Changing a minibinder against a phage head-tail joining protein

The target is a phage head-tail joining protein from Pseudonocardiaceae, possibly just one domain of it, and the binder has 74 residues.

Target sequence: MIPLKIPAVLLPHTITLRPFIGTGPYGDVHGDPVVIRRAFVEDRRRLVRSTTGEEVVSETTVRTRPREHIPVGSLVTVWAETPHERTARVIIAALFDHPSSWTHVEVALA

Starting design: MSLRDFLEILIRIFRELNSSTASERYDVGGFIIVARADGRSPRYFRFYKRNEDGSLTEKSMFEILDLIDERENQ

Structure prediction before any mutation:
């Protein structure tokens, strides 16, 4: 049987998400940290088009389960507690829900 | 190679590497999987497709799965 979702073992990485909530008087507002334990983190530079149409360089792509909600503008920490730890802003997020594709959420980080 | 066969091999590779810090390289049906022990926890993975001329093109794991799935459905 061909699985319709990615096996957990193929999502070995953990990220920390602070969801974008909105913009307040002192700038962007983010929620409390949420730990997502089943992710795949890929540090690969690529050019992406932002929600405003600008071409922006993304340094990292994260892929997670389709039920994870990761709004554009969220803060994501990758490689926590390692020398490569960094926190980056979500540029784009998309749900890949196609019969011939592996359903997942893909986010591009700055 | 079928999508099921590839997935079974990939799952086995990932399970073995989750208990190891060594850098490793695998060739599975013309797709190259590289695991690097460079301080990213548990490790950093890179994937490539071998072209007919022997060169390698970097792909994501998901792009490779899509390629194999597409081939099976032709």
């Amino acid at each position: 049987m061909i699985p319709l979702k990615i096996p957990a073992v193929l999502l070995p990485h953990t990220i920390t998400l602070r969801p974008f909530i909105g913009t307040g008087p002192y700038g962007d507002v983010h929620g409390d940290p949420v730990v997502i334990r089943r992710a795949f983190v890929e540090d690969r530079r690529r050019l992406v088009r932002s929600t405003t149409g600008e071409e922006v360089v993304s340094e990292t792509t994260v892929r997670t389960r389709p039920r994870e909600h990761i709004p554009v503008g969220s803060l994501v920490t990758v490689w926590a507690e390692t020398p490569h730890e960094r926190t980056a802003r979500v540029i784009i997020a998309a749900l890949f829900d196609h019969p011939s594709s592996w359903t997942h959420v893909e986010v591009a980080l700055a | 190679m079928s999508l099921r066969d590839f997935l079974e091999i990939l799952i086995r590779i990932f399970r073995e590497l989750n208990s190891s810090t060594a850098s490793e390289r695998y060739d599975v049906g013309g797709f190259i999987i590289v695991a690097r022990a460079d301080g990213r926890s548990p490790r950093y993975f890179r994937f490539y497709k071998r072209n007919e001329d022997g060169s390698l093109t970097e792909k994501s794991m998901f792009e490779i799965l899509d390629l194999i799935d597409e081939r099976e459905n032709q």

The binder's first helix lays Leu7, Leu10, Ile11 and Phe14 across a nonpolar target patch that includes Pro7, Val9, Leu10 and Trp102. Its third strand runs past the target's His13, Phe40 and Asp43, and its second helix reaches the target's Phe40, Arg63 and Trp102.

Nothing was assayed: all structures and effects on binding are a model's predictions. Each design is made from, and compared with, the current lead, initially the starting design. Residues are the binder's unless identified as the target's.

Leu7 packs against target Pro3 and Trp102, Arg15 grazes target Val9, and Met61 rests on target Leu10 and Phe40. What does Leu7Ser/Arg15His/Met61His do?

Result: It is predicted to destabilize the complex greatly, leaving no reliable pose. Two greasy contacts become polar at once, a likely cause, though no change is tested alone.

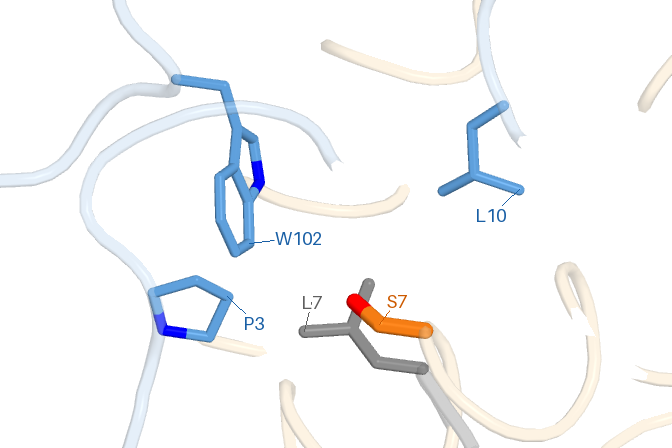
Leu7Ser overlaid on the earlier pose near target Pro3, Leu10 and Trp102, with old side chains gray, new ones orange and target residues blue. Only one of the repeated predictions is pictured each time, with dashes for its possible hydrogen bonds; the description keeps to bonds found in a majority of the models.

Phe14 sits among target Val9, Leu10, Pro12 and Phe40, while Pro42 brushes target Pro12 and His13. How does Phe14Tyr/Pro42Leu fare?

Result: The modelled interaction gets much weaker, and the binder's placement becomes uncertain. A hydroxyl may be hard to accommodate in such nonpolar surroundings, although Leu42 could also contribute.

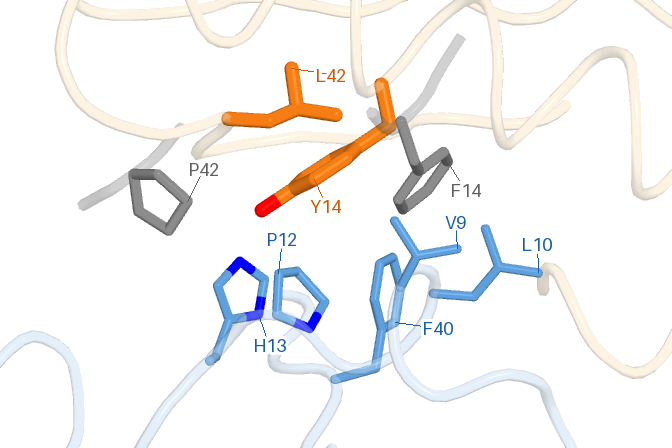
Phe14Tyr/Pro42Leu with target Val9, Leu10, Pro12, His13 and Phe40.

Tyr44 contacts target Glu42, Asp43 and Trp79 and hydrogen-bonds to that aspartate's backbone. Glu58, in the fourth strand, lies against target Arg44 and near target Glu42, and Asp69 skims target Ser100. What follows from Tyr44Gln/Glu58Gln/Asp69Tyr?

Result: The trio is predicted to stabilize the complex, and this design becomes the current lead. Gln44 preserves the tyrosine's contacts, Gln58 keeps a backbone hydrogen bond to target Arg44 without the like-charge pairing, and Tyr69 packs on target Ser100. Less repulsion and added packing plausibly outweigh Leu3 leaving target Trp102.

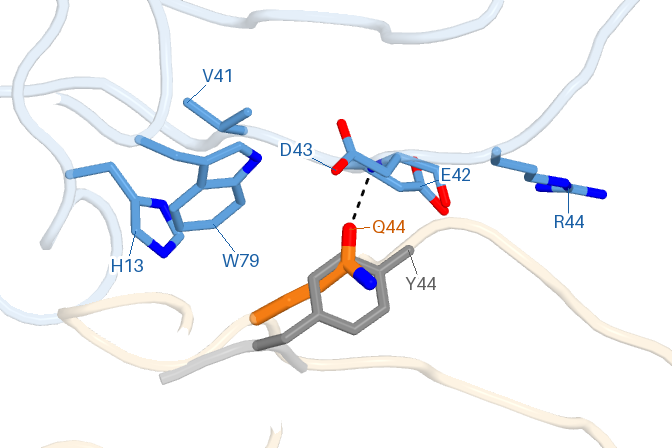
Tyr44Gln with target His13, Glu42, Asp43 and Trp79.

Arg40, in a loop, forms a salt bridge with target Asp43 and lies on target Trp79 and His84. Gln44 bonds to the same aspartate's backbone. What about Arg40Pro/Gln44Ala?

Result: The modelled interaction gets weaker. Pro40 only grazes target Thr82, and Ala44 retains just target Trp79. Neither can donate a side-chain hydrogen bond, and losing both links to the aspartate probably explains the decline.

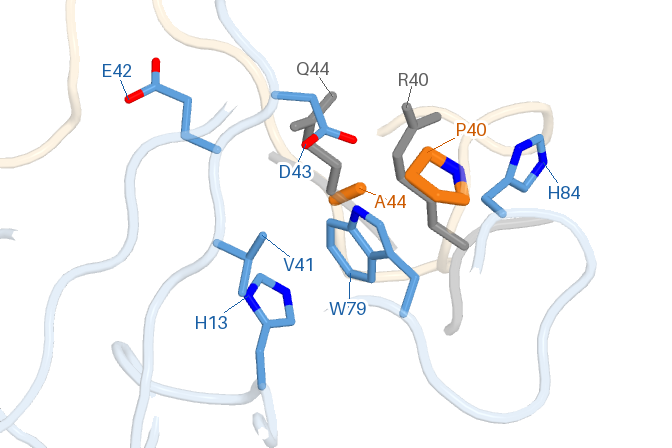
Arg40Pro/Gln44Ala with target Glu42, Asp43, Trp79 and His84.

Phe62, in the second helix, packs against target Ile6, Arg63 and His104. What happens when it changes along with the salt-bridging Arg40, in Arg40Asn/Phe62Leu?

Result: Destabilization is predicted. Asn40 makes no lasting contact, and the smaller Leu62 no longer reaches target Ile6. New contacts, including Ser41 with target Thr82, apparently fail to repay these losses and others at Gln58 and Met61.

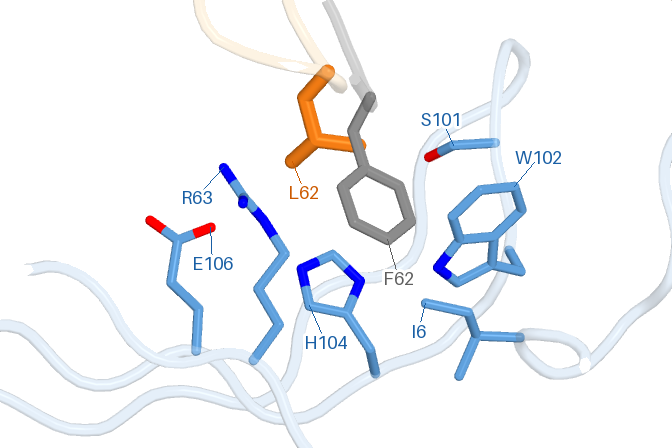
Phe62Leu with target Ile6, Arg63 and His104.

Arg15 lightly touches target Val9, Arg43 bonds through its backbone to target His13, and Tyr69 rests on target Ser100. Where does Arg15Tyr/Arg43Met/Tyr69His lead?

Result: The modelled interaction weakens. Yet Tyr15 packs on the valine, Met43 keeps the backbone bond and His69 still meets the serine, so the contacts do not explain the outcome.

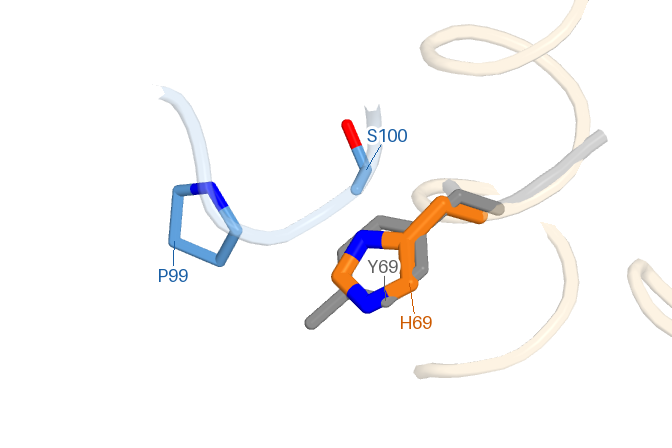
Tyr69His with target Pro99 and Ser100.

Phe14 fills the nonpolar site around target Leu10 and Phe40, and Asp66 hydrogen-bonds to target Ser100 and Ser101. What is the effect of Phe14Gln/Asp66Gln?

Result: The pair is predicted to destabilize the complex severely, and no dependable arrangement emerges. Glutamine is a poor substitute for a ring among greasy neighbors, and removing the charge at 66 may add to the cost.

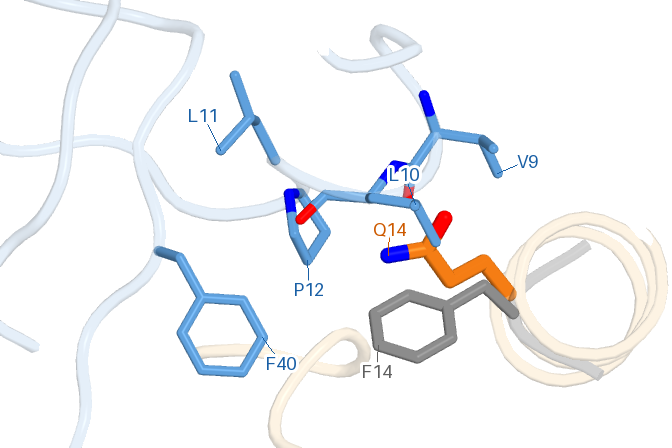
Phe14Gln overlaid on the earlier pose near target Val9, Leu10, Pro12 and Phe40.

Arg15 brushes target Val9, the loop residue Ser60 skims target Glu42, Arg44 and Arg63, and Glu63 forms a salt bridge with target Arg44. How does Arg15Ala/Ser60Trp/Glu63Ser do?

Result: The modelled interaction gets far weaker, with no trustworthy pose. Tryptophan may be too bulky for this charged corner, and serine cannot maintain the salt bridge, but their shares are unknown.

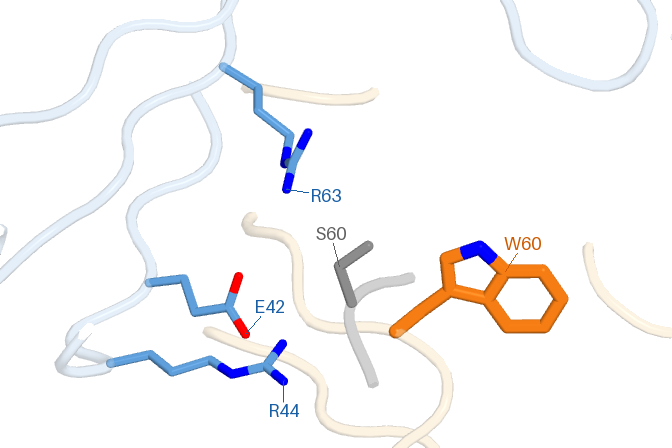
Ser60Trp overlaid on the earlier pose near target Glu42, Arg44 and Arg63.

Arg4 just reaches target Met1, and Leu65 packs against target Trp102. What comes of Arg4Glu/Leu65Phe?

Result: Predicted stability is about the same, and the current lead stays. Glu4 packs on the methionine and bonds to its backbone, while Phe65 takes over the tryptophan contact. A bond to a potentially mobile chain end may be worth little.

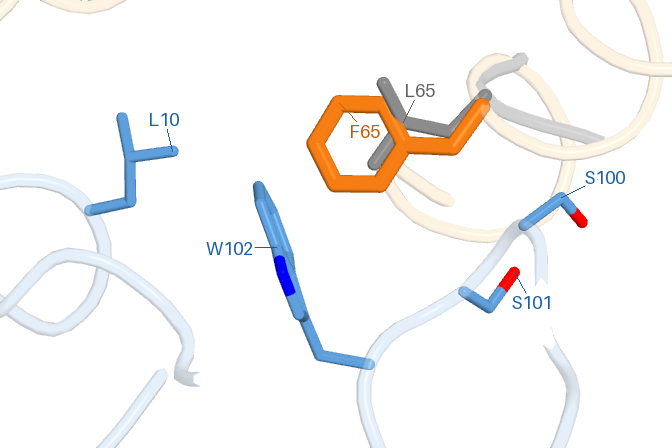
Leu65Phe with target Leu10, Ser100, Ser101 and Trp102.

Lys59 grazes target Glu42 and Arg44, Leu65 meets target Trp102, and Asp66 bonds to target Ser100 and Ser101. What does Lys59Arg/Leu65Tyr/Asp66Glu yield?

Result: The modelled interaction is essentially unchanged, so the changes are not kept. Tyr65 covers the tryptophan and both serines, but Glu66 loses the hydrogen bonds and Arg59 approaches the like-charged target Arg44. Gains and losses may cancel.

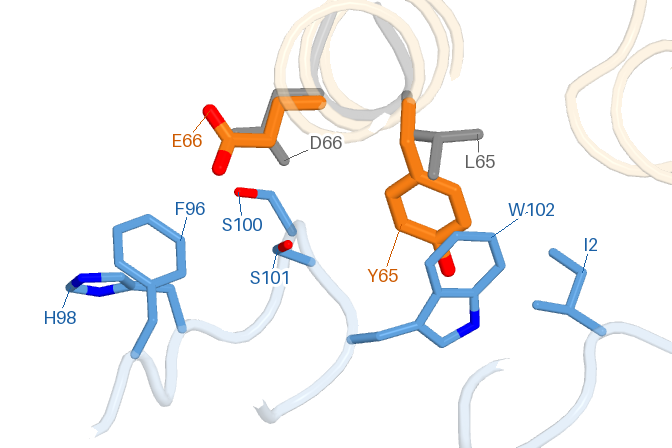
Leu65Tyr/Asp66Glu with target Ser100, Ser101 and Trp102.

In the current lead, Pro42 packs on target His13, and Gln44 contacts target Glu42, Asp43 and Trp79. How does Pro42Asn/Gln44Tyr compare?

Result: It is predicted to destabilize the complex. Asn42 has no stable partner, and Tyr44 touches only the tryptophan, without the hydrogen bond it made in the starting design. The strand seems to lose grip at both positions.

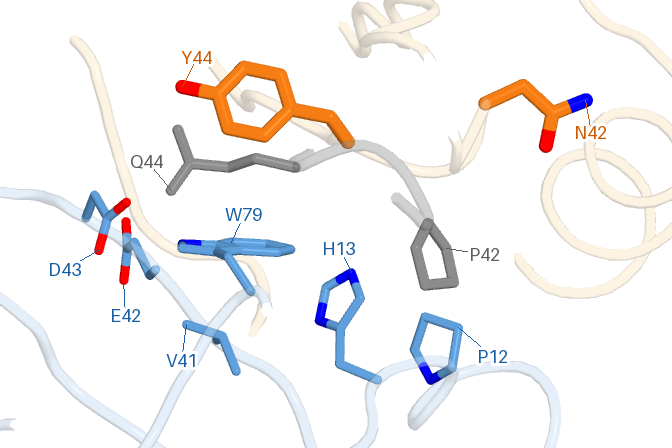
Pro42Asn/Gln44Tyr with target His13, Glu42, Asp43 and Trp79.

With Pro42 still against target His13 and Leu65 against target Trp102, what does Pro42Tyr/Leu65Val bring?

Result: The modelled interaction gets stronger, making this the current lead. Tyr42 packs on target Trp79 and His84, Val65 keeps the tryptophan contact, and Arg46 gains a hydrogen bond to the backbone of target Asp43. A ring meeting two other rings is a plausible source of the gain, though it is not isolated from Val65.

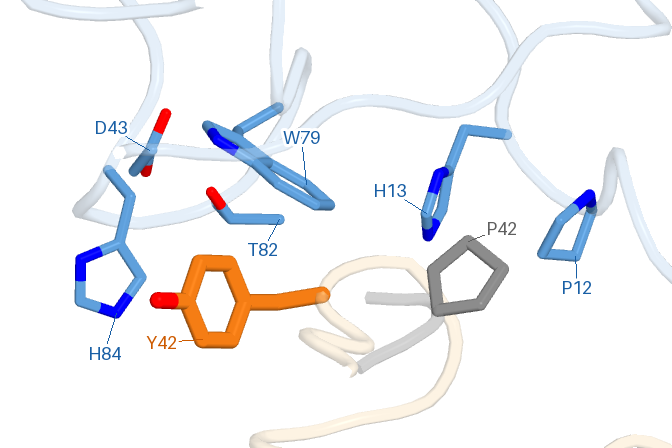
Pro42Tyr with target His13, Asp43, Trp79 and His84.

Arg4 now has no persistent contact, Gln44 hydrogen-bonds to target Asp43, and Phe45 packs on target Phe40. What is expected of Arg4Phe/Gln44Met/Phe45Asp?

Result: A large destabilization is predicted, and the binder finds no convincing position. Asp45 puts a charge where two rings met, and Met44 cannot donate the hydrogen bond; both are likely liabilities.

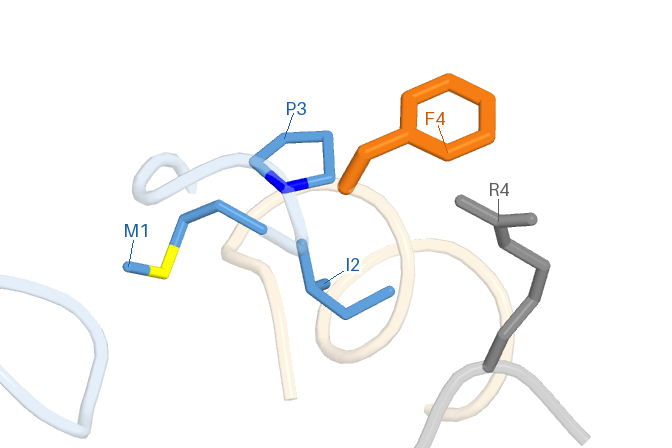
Arg4Phe overlaid on the earlier pose near target Met1, Ile2 and Pro3.

Tyr42 lies on target Trp79 and His84, Gln44 bonds to target Asp43, and Tyr69 covers target Ser100. What about Tyr42Leu/Gln44Glu/Tyr69Asp?

Result: The modelled interaction gets weaker. Leu42 trades target His84 for Thr82, Asp69 touches target Ile2 instead of the serine, and Glu44 sets a negative charge beside the aspartate. Turning a hydrogen bond into repulsion is the most evident chemical cost.

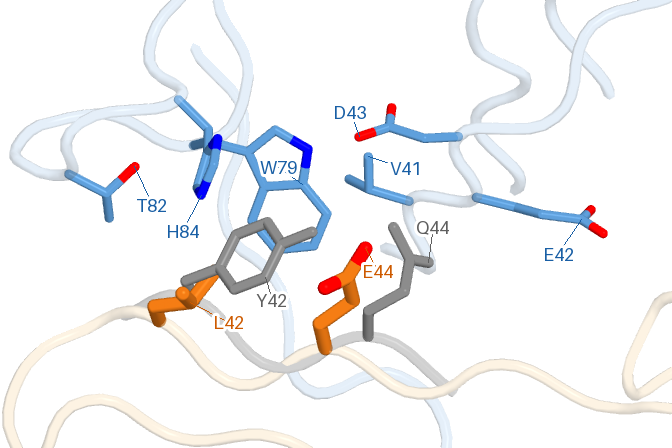
Tyr42Leu/Gln44Glu with target Asp43, Trp79, Thr82 and His84.

Tyr42 spans target Trp79 and His84, while Ser60 makes glancing contact with target Arg63. How does Tyr42Ser/Ser60Gln turn out?

Result: It is predicted to destabilize the complex sharply, leaving the pose unresolved. Serine is too small to replace the ring's packing. Since proline once served at 42, enlarging residue 60 may matter too.

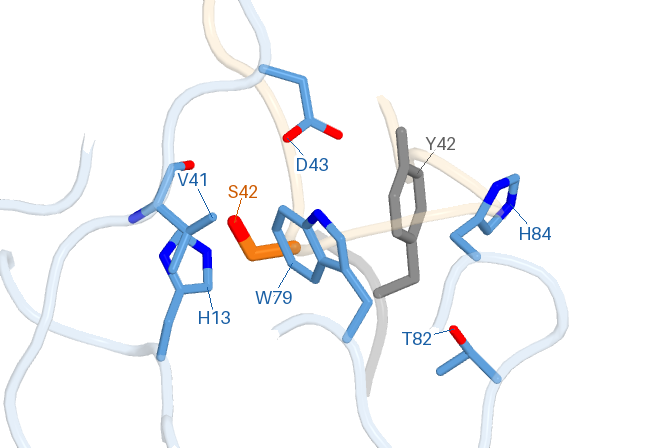
Tyr42Ser overlaid on the earlier pose near target Trp79, Thr82 and His84.

Neither Asn18, in the first helix, nor Arg36, in the second strand, touches the target consistently. What does Asn18Arg/Arg36His do?

Result: The modelled interaction strengthens, and this design becomes the current lead. Arg18 reaches target Val9, presumably with its long nonpolar stem, while His36 stays out of contact. Packing also appears between Asp38 and target His84, Gln44 and target Asp43, and Phe45 and target His13, so either change might help indirectly.

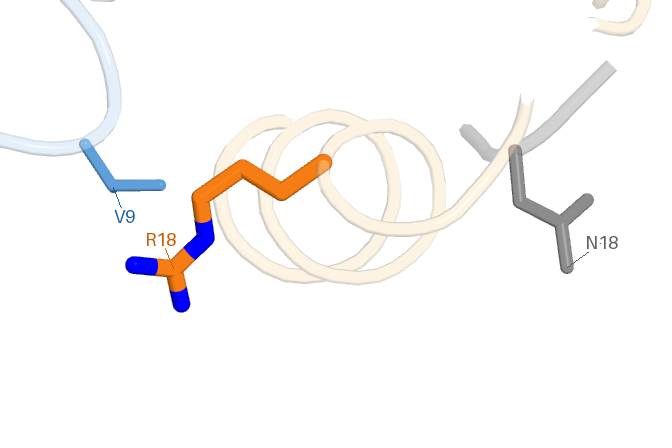
Asn18Arg with target Val9, the old binder overlaid on the new pose.

Leu3 packs on target Ile2, and Phe62 now contacts target Ile6, Arg63, Trp102 and His104. What follows from Leu3Phe/Phe62Asp?

Result: The complex is predicted to be much less stable. Phe3 moves to target Ser100. Asp62 gains a salt bridge with target Arg63 and a hydrogen bond to target His104, but leaves the isoleucine and tryptophan and sits near the negative target Glu106. The polar gains apparently cannot replace the ring's packing.

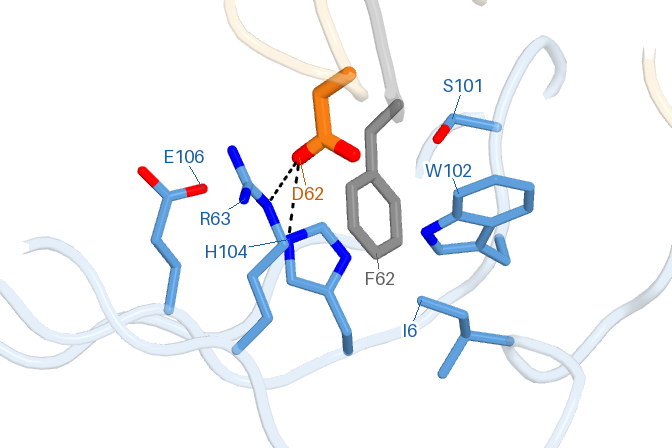
Phe62Asp with target Ile6, Arg63, Trp102, His104 and Glu106.

Gln44 hydrogen-bonds to both the backbone and side chain of target Asp43, and Glu63 now only brushes target Arg44. How does Gln44Met/Glu63Ser fare?

Result: The modelled interaction gets weaker. Met44 merely grazes target Trp79, Ser63 has no regular partner, and Arg15 slips off target Val9. Methionine is close to glutamine in size, which points to the missing amide as the likely problem.

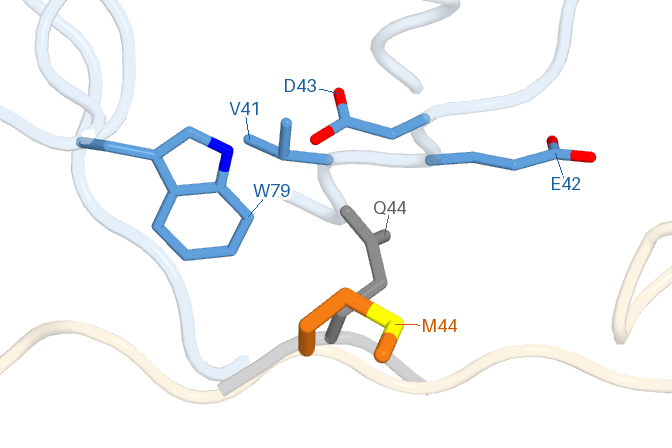
Gln44Met with target Glu42, Asp43 and Trp79.

Binder Leu10 packs against target Leu10, and Asp66 hydrogen-bonds to target Ser100 and Ser101. What is the effect of Leu10Phe/Asp66Met?

Result: It is predicted to destabilize the complex markedly. Phe10 touches target Val9 and Leu10, but despite some new packing elsewhere, Ile11 loses target Pro7 and Leu10, and Phe14 loses target Val9. Met66 only rests on target Ser101. The larger ring may displace the helix while the polar anchor disappears.

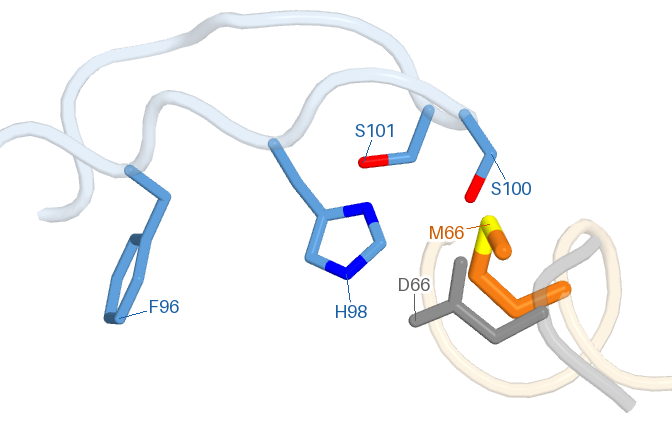
Asp66Met with target His98, Ser100 and Ser101.

The best design overall carries Asn18Arg/Arg36His/Pro42Tyr/Tyr44Gln/Glu58Gln/Leu65Val/Asp69Tyr. Its modelled interaction is far stronger than the starting design's, and its interface is predicted with confidence.

Final design: MSLRDFLEILIRIFRELRSSTASERYDVGGFIIVAHADGRSYRQFRFYKRNEDGSLTQKSMFEIVDLIYERENQ

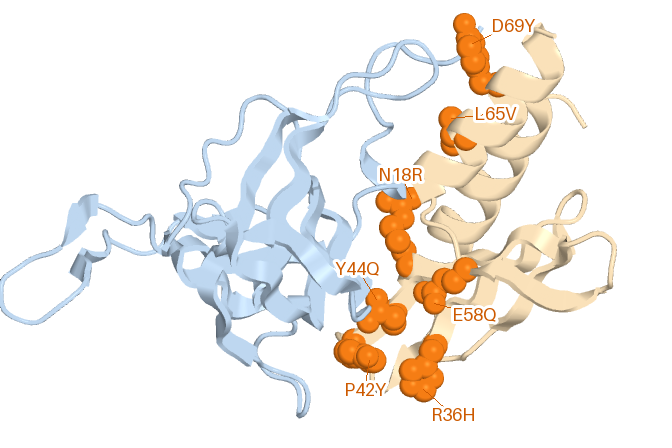
The whole final complex, with the target pale blue, the binder pale orange and side chains that differ from the start as orange spheres.

Because changes always came in groups, preferences at single positions are inferences. The predictions favor a closely fitted nonpolar core: Leu7, Leu10, Ile11, Phe14, Phe45 and Met61 over the target's Val9, Leu10, Phe40 and Trp102, with Phe62 spanning the target's Ile6 to His104. Position 65 accepts several hydrophobic or aromatic side chains, and a long Arg18 extends coverage of target Val9.

Around that core, they favor an aromatic ring at 42 against target Trp79 and His84, a hydrogen-bonding glutamine at 44 facing target Asp43, a neutral residue at 58 and tyrosine at 69. Arg40 and a small Ser60 appear worth keeping, as does an acid at 66, where aspartate bonds to target Ser100 and Ser101. The things to avoid are polar or charged groups in the core, extra bulk at 10 or 60, and negative charge beside the target's Glu42 and Asp43.